# Minibinder mutations against a Bacillus endospore appendage protein

The target is the endospore appendages core domain-containing protein from Bacillus.

Target sequence: MLWTNNSALSCCTSKTFVQDQACSTWGTTVAGDTIIYTNNIAQEIFASGYIKYDAGADSITVTFLNGTTTVDSLTIPPQGSSTFTQRGFDTIQVTTASAGAHQGEICLTVRYSLS

Starting binder sequence: DRILRLLRRLISQSKFNQAQTFRQAYHIYEYRKDSKRNRRRLREIIRNFERRQYKNASEETKETIEKLKEILK

The two are predicted to dock like this:
């Protein structure tokens, strides 16, 4: 069986993908680790986006984790930002060195298969 | 479909990461409703959410999750 749309719909629909963008602020007032994103689906996602660090005294570390294993990390100075392209993580966390206001933004687009 | 209704409710009750999780669950389940594979994937998403974020979810969201779990038994 074969079908097309506007002549542009694919005849090869063996795989269906979704892209979903989500953005939010993040923040913490304590020193230590703060989780800012969690992947809860039971499959690998591919994600790209950015993390902005809008207010705070010291550089922060952003860590992409799979369980307890570090997949990758970034260091962002105050008023800085960093883009990322990552896969295979279940958690993104921010590590702050000192107490006090730390604020920023996170925006990411995730891609995963429905099939 | 009662599962899809509960998932839409979860999306509307949630923000950012939680809402995205429930949108993902919605799309995965909707794609092939009644598939044993996709019911299993949905149960896994709920279990992951419970492990990681449930205690910080609103009471509204917790109630809706419990209803969904009952249906997915």
């Amino acid at each position: 069986m074969l079908w097309t749309n506007n002549s542009a719909l694919s005849c090869c629909t063996s795989k269906t993908f979704v892209q979903d963008q989500a953005c939010s602020t993040w923040g913490t007032t304590v020193a230590g680790d703060t989780i800012i994103y969690t992947n809860n689906i039971a499959q690998e996602i591919f994600a790209s986006g950015y993390i902005k660090y809008d207010a705070g005294a010291d550089s922060i570390t952003v860590t992409f984790l799979n369980g307890t294993t570090t997949v990758d990390s970034l260091t962002i100075p105050p008023q800085g930002s960093s883009t990322f392209t990552q896969r295979g993580f279940d958690t993104i966390q921010v590590t702050t060195a000192s107490a006090g206001a730390h604020q920023g933004e996170i925006c990411l687009t995730v891609r995963y298969s429905l099939s | 479909d009662r599962i899809l209704r509960l998932l839409r409710r979860l999306i509307s009750q949630s923000k950012f990461n939680q809402a995205q999780t429930f949108r993902q669950a919605y799309h995965i389940y909707e794609y092939r409703k009644d598939s044993k594979r996709n019911r299993r994937r949905l149960r896994e998403i709920i279990r992951n959410f419970e492990r990681r974020q449930y205690k910080n979810a609103s009471e509204e969201t917790k109630e809706t999750i419990e209803k969904l779990k009952e249906i997915l038994k």

All structures and binding outcomes here are computed predictions, with no experimental measurement behind them.

## 1. N38A

Binder N38, in helix 3, has no lasting contact with the target. On evaluation, N38A is predicted to bind about as strongly as its parent, the starting design, which is retained. Alanine makes no contact either, and although a few interactions elsewhere drop out, this side chain seems to matter little.

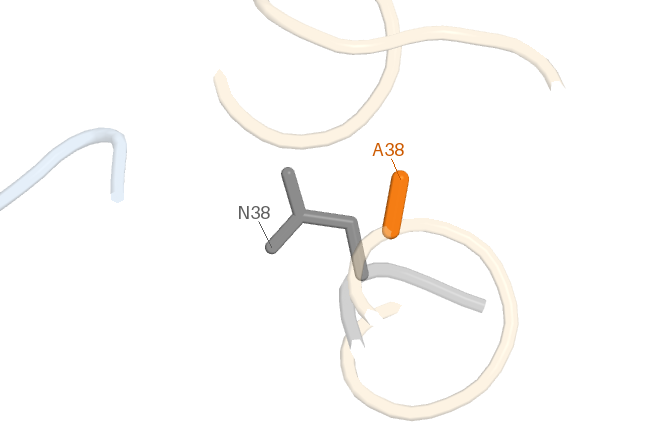
N38A, with no target residue near enough to draw; close-ups show the old side chain in gray, the new in orange and target residues in blue. Here and below, any dashes link polar atoms that lie close in one sampled model; the text counts only contacts that most of the models share.

## 2. L10A

Binder L10 lies in helix 1, out of steady reach of the target. The call for L10A is that predicted binding goes up, and this design becomes the parent. A10 also stays off the interface, while binder Q20 gains contact with target V110. Any benefit is probably indirect, perhaps through how the helices settle together.

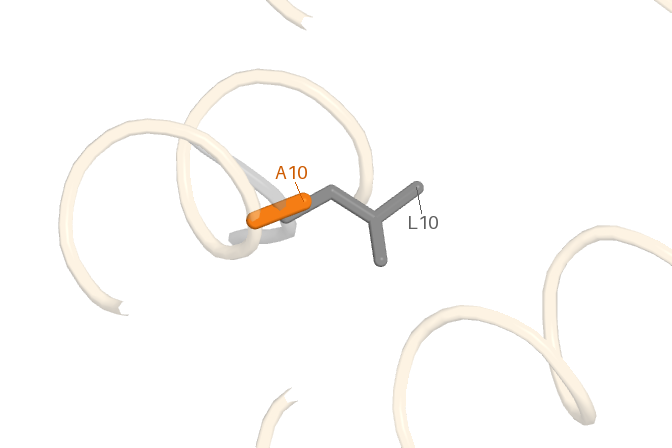
L10A, with no target residue close enough to show.

## 3. A10L, Q20F and H27R

Binder A10 makes no contact. In helix 2, Q20 hydrogen-bonds to target Y37 and the D20 backbone and lies against V110, while H27 touches target V18. Against the parent, this trio likely loses heavily on binding and is set aside. No reliable complex emerges. Phenylalanine cannot make glutamine's hydrogen bonds, but the step also undoes L10A and alters H27, so the cause is unresolved.

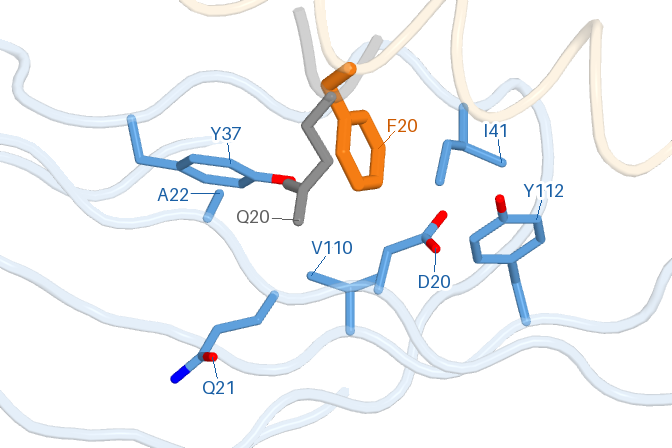
Q20F with target D20, A22, Y37 and V110.

## 4. I11A, K36R and Q53N

Binder I11 and K36 have no steady target partners, while Q53, in helix 3, hydrogen-bonds to target T38 and N40. With these three mutations, the binder is predicted to hold the target more tightly, and it becomes the parent. The shorter N53 keeps both partners, A11 and R36 make no contact, and binder R41 loses a hydrogen bond to the target S115 backbone. The contacts neither explain the gain nor single out a mutation.

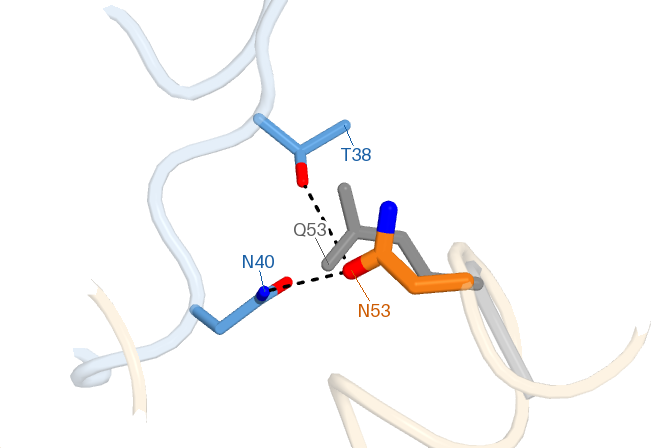
Q53N with target T38 and N40.

## 5. Q20H

Binder Q20 bridges target Y37 and the D20 backbone with its amide. Versus the parent, Q20H is predicted to bind far worse and is dropped. Histidine still hydrogen-bonds to target D20 and Y37 and touches A22 and V110, but the bond to the D20 backbone is gone. The site seems to need glutamine's particular reach and geometry, which a rigid polar ring cannot copy.

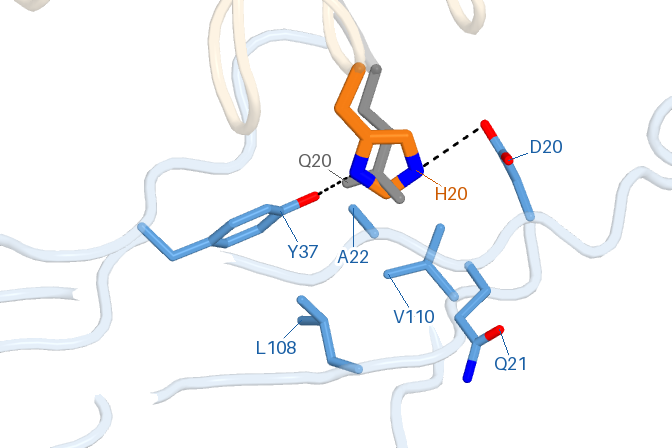
Q20H with target D20, A22, Y37 and V110.

## 6. N48D

Binder N48, in helix 3, rests against target N40 and hydrogen-bonds to its backbone. The N48D variant loses much of its predicted affinity, so the parent stays. D48 has no stable contact, and binder N17 and Q20 lose some of theirs. Aspartate matches asparagine in size but is charged and cannot donate a hydrogen bond, which suggests that the amide NH₂ is what counts.

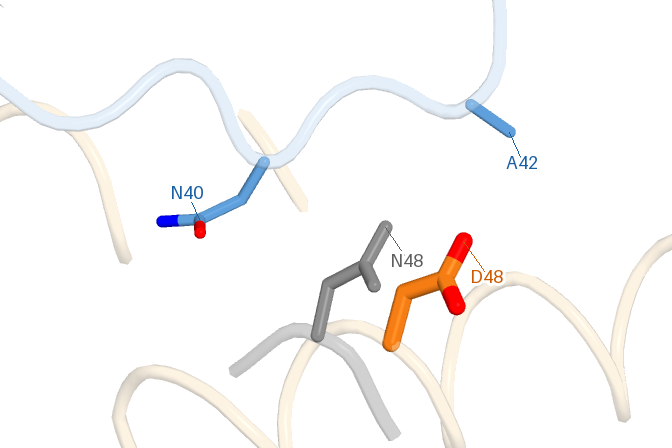
N48D with target N40 and A42.

## 7. R23L

Binder R23, in helix 2, forms a salt bridge with target D20. Once evaluated, R23L is expected to bind much more weakly than the parent and is not kept. Leucine touches target W3 instead, and binder Q20 loses its hold on target D20 and V110. The charge pair probably also steadies neighbouring interactions, a role the new hydrophobic contact does not fill.

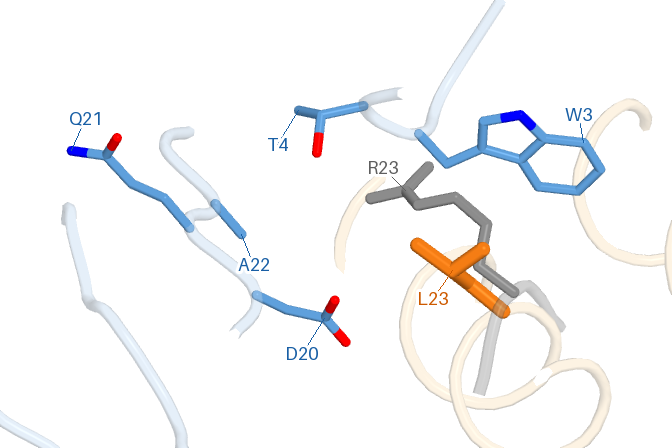
R23L with target W3, D20 and Q21.

## 8. R23G

This step again replaces binder R23, the charged partner of target D20. For R23G, the call is that predicted binding falls sharply, and the parent stands. The complex cannot be modelled with confidence. Glycine may loosen the helix, but since helix-friendly leucine also fares badly, the missing salt bridge is the simpler explanation.

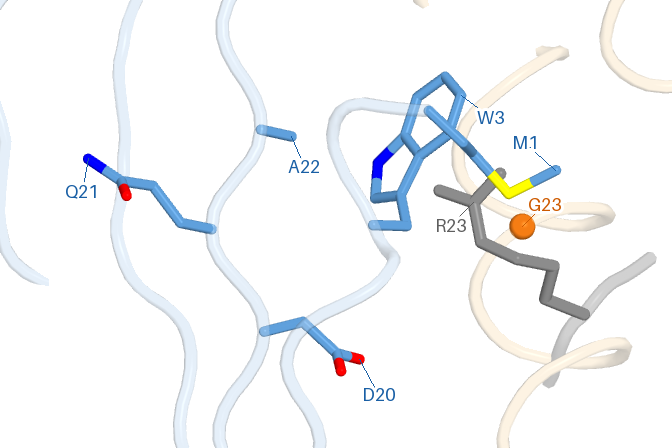
R23G with target W3, D20 and Q21.

## 9. Q20F, H27R and E44K

Binder Q20 bonds to target D20 and Y37, H27 touches target V18, and E44, in helix 3, touches target A42. Against the parent, this combination likely loses on binding and is discarded. F20 lies against target D20, A22, Y37 and V110 without hydrogen bonds, R27 adds a salt bridge to target D20, and K44 still meets A42. The new charge pair may be too little to replace glutamine's bonds, though the three effects cannot be separated.

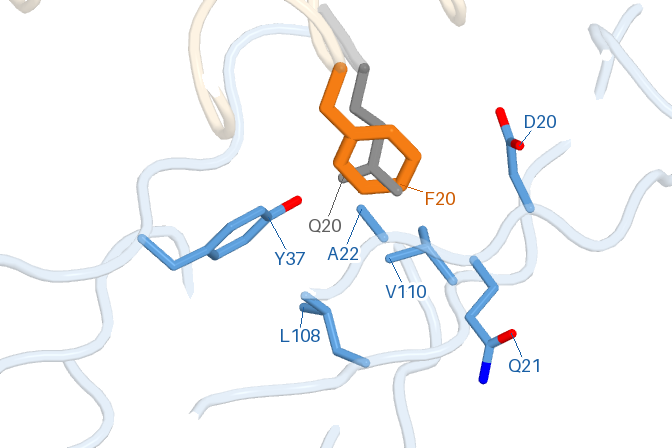
Q20F with target D20, A22, Y37 and V110.

## 10. I28P

Binder I28, in helix 2, nestles against target I41 and Y112. As for I28P, the modelled binder holds the target far more loosely, and the mutation is rejected. No trustworthy binding arrangement is found. Proline lacks the backbone NH that a helix needs, so it probably distorts helix 2 as well as giving up isoleucine's hydrophobic fit.

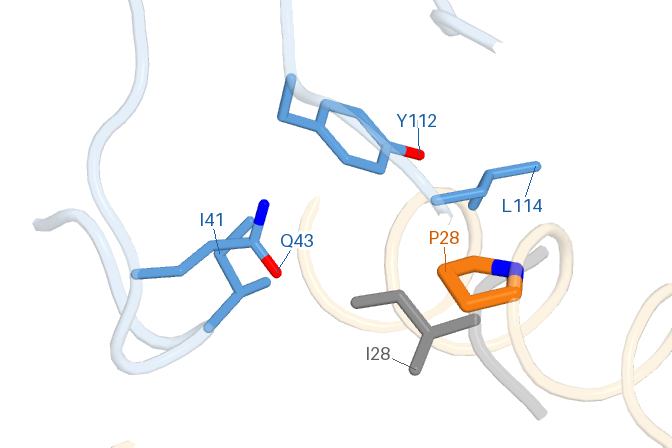
I28P, overlaid on the parent's pose, with target I41, Y112 and L114.

## 11. Y31Q

Binder Y31, further along helix 2, lies against target T16 and L114. Versus the parent, Y31Q binds much worse in the prediction and is left behind. Glutamine only grazes target V18, and distant binder F16 loses contact with target Y37 and L108. The broad aromatic ring may anchor this end of the helix and so keep the whole interface aligned.

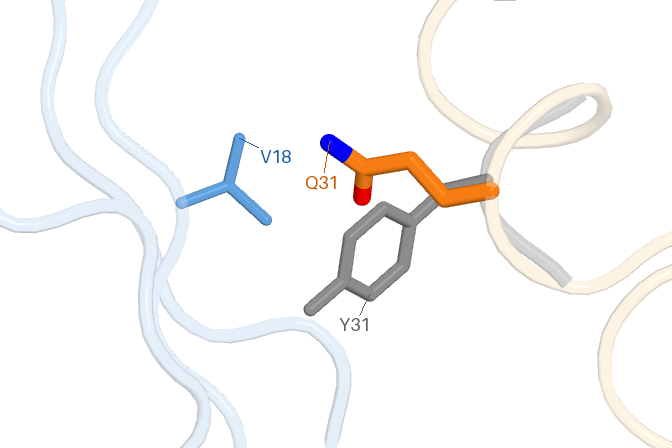
Q31 and the old Y31, laid onto the new pose, with target V18.

## 12. F16I, Y31P and I45Q

Binder F16, in the loop before helix 2, covers target A22, C23, S24, Y37, I106 and L108. Y31 meets target T16 and L114, and I45, in helix 3, meets target N40 and I41. This triple variant suffers a large loss of predicted affinity and is not adopted. Its placement on the target is uncertain. Losing two aromatic rings, adding a proline and making a hydrophobic contact polar could each contribute.

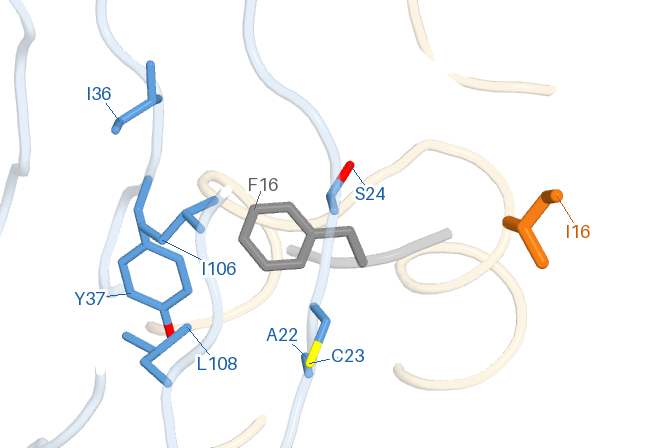
F16I, overlaid on the parent's pose, with target A22, Y37, I106 and L108.

## 13. N17H, Q24V and R52N

Binder N17 hydrogen-bonds to target T38, and Q24 rests on target I41 and Y112. Binder R52 bonds to target N40 and the N39 backbone and forms a salt bridge with D90. When evaluated, this binder is predicted to bind more weakly, leaving the parent in place. V24 keeps both neighbours, but H17 touches T38 without bonding, and N52 loses N39 and D90. The thinner polar network is a plausible cause, though no mutation is isolated.

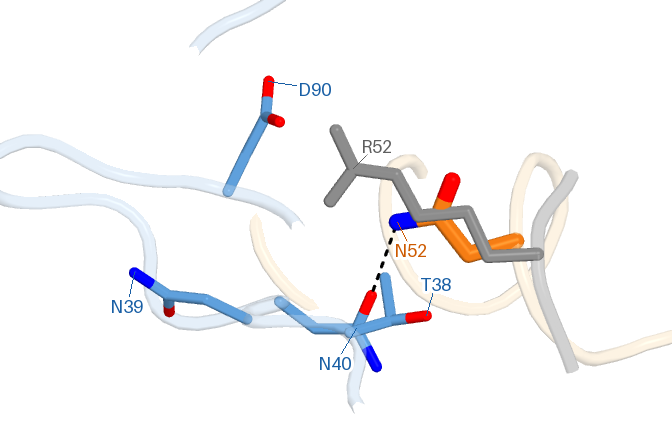
R52N with target T38, N39, N40 and D90.

## 14. S12H, H27N and N53Q

Binder S12, in helix 1, has no regular contact, H27 touches target V18, and N53 bonds to target T38 and N40. The call here is that predicted binding is far down, so none is carried forward. The model gives no dependable complex to inspect. Glutamine at 53 made both bonds in earlier designs, which casts more suspicion on the other two mutations without settling the matter.

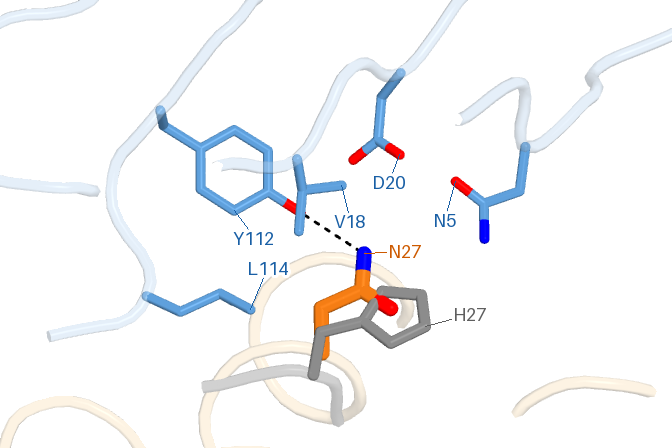
H27N with target V18, D20, Y112 and L114.

## 15. Q20M, E44D and N53S

Binder Q20 bonds to target D20 and Y37, E44 touches target A42, and N53 bonds to target T38 and N40. Against the parent, these mutations likely lose on binding and are passed over. M20 meets target A22, Y37, L108 and V110 but makes no hydrogen bonds, while the shorter D44 and S53 only brush target N40. Lost bonding and lost reach may both contribute.

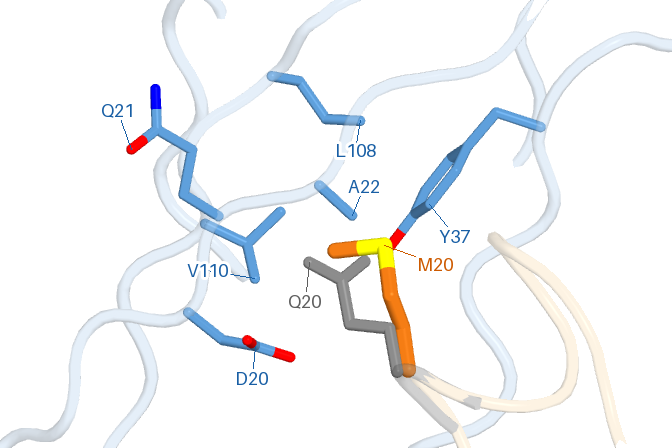
Q20M with target A22, Y37, L108 and V110.

## 16. F16P, Q24E and E44L

Binder F16 covers the patch around target Y37 and I106, Q24 rests on target I41 and Y112, and E44 touches target A42. With this set, the binder is expected to grip the target much more loosely, and the parent remains. No convincing docked structure results. Proline offers little of phenylalanine's surface, and E24 would put a charge against hydrophobic neighbours; either could be costly.

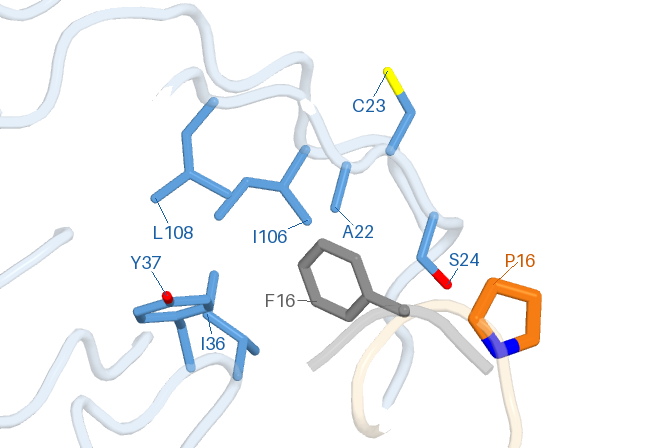
F16P, overlaid on the parent's pose, with target A22, Y37, I106 and L108.

## 17. F16M, R37T and E44L

Binder F16 spans its largely hydrophobic patch, R37 in helix 3 hydrogen-bonds to the target S115 backbone, and E44 touches target A42. Versus the parent, this design is computed to bind far worse and is not taken up. M16 merely skims target A22 and C23, T37 has no steady contact, and L44 just reaches target N40. Flexible methionine seems a poor substitute for a flat ring, although the other mutations may share the blame.

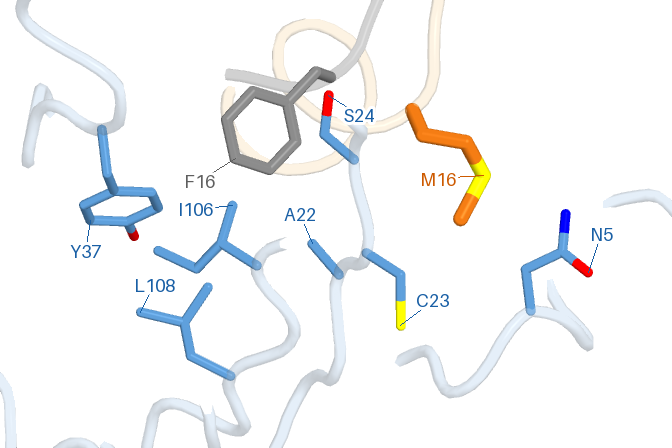
F16M with target A22, C23, Y37, I106 and L108.

## The resulting design and what the target prefers

The best design comes from step 4 and carries L10A, I11A, K36R and Q53N. Its interface is modelled with confidence, and it is predicted to bind far better than the start.

Final binder sequence: DRILRLLRRAASQSKFNQAQTFRQAYHIYEYRKDSRRNRRRLREIIRNFERRNYKNASEETKETIEKLKEILK

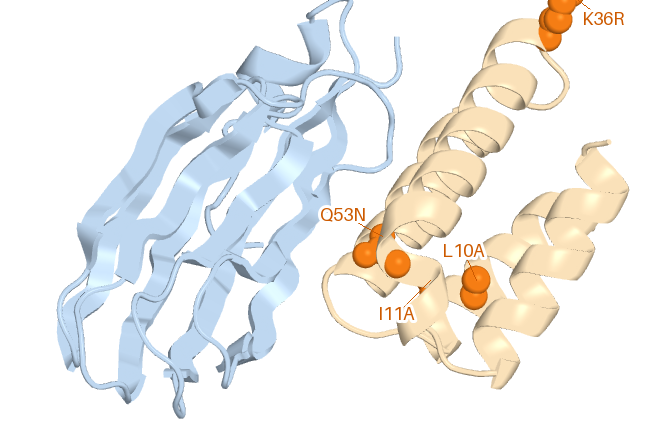
The final complex, with the target in pale blue, the binder in pale orange and side chains that differ from the start as orange spheres.

The predictions favor a precisely matched polar core: binder Q20 bonding to target Y37 and the D20 backbone, a positive R23 pairing with target D20, and a neutral N48 amide at the target N40 backbone. They also favor aromatic Y31 against target T16 and L114, and an unbroken helix with hydrophobic I28 against target I41 and Y112. Single mutations support each of these.

Evidence from combined mutations, which is less decisive, favors the binder's F16 ring on the patch around target Y37, I106 and L108, its N17 and N53 amides at target T38, and a long, positive R52 reaching target D90.

The changes to avoid are trading hydrogen bonds or salt bridges for hydrophobic bulk, putting a negative charge at binder position 48, removing the aromatic rings, and placing proline in helix 2. The predicted gains come with the interface chemistry preserved and most of the changes outside it, including smaller side chains in helix 1.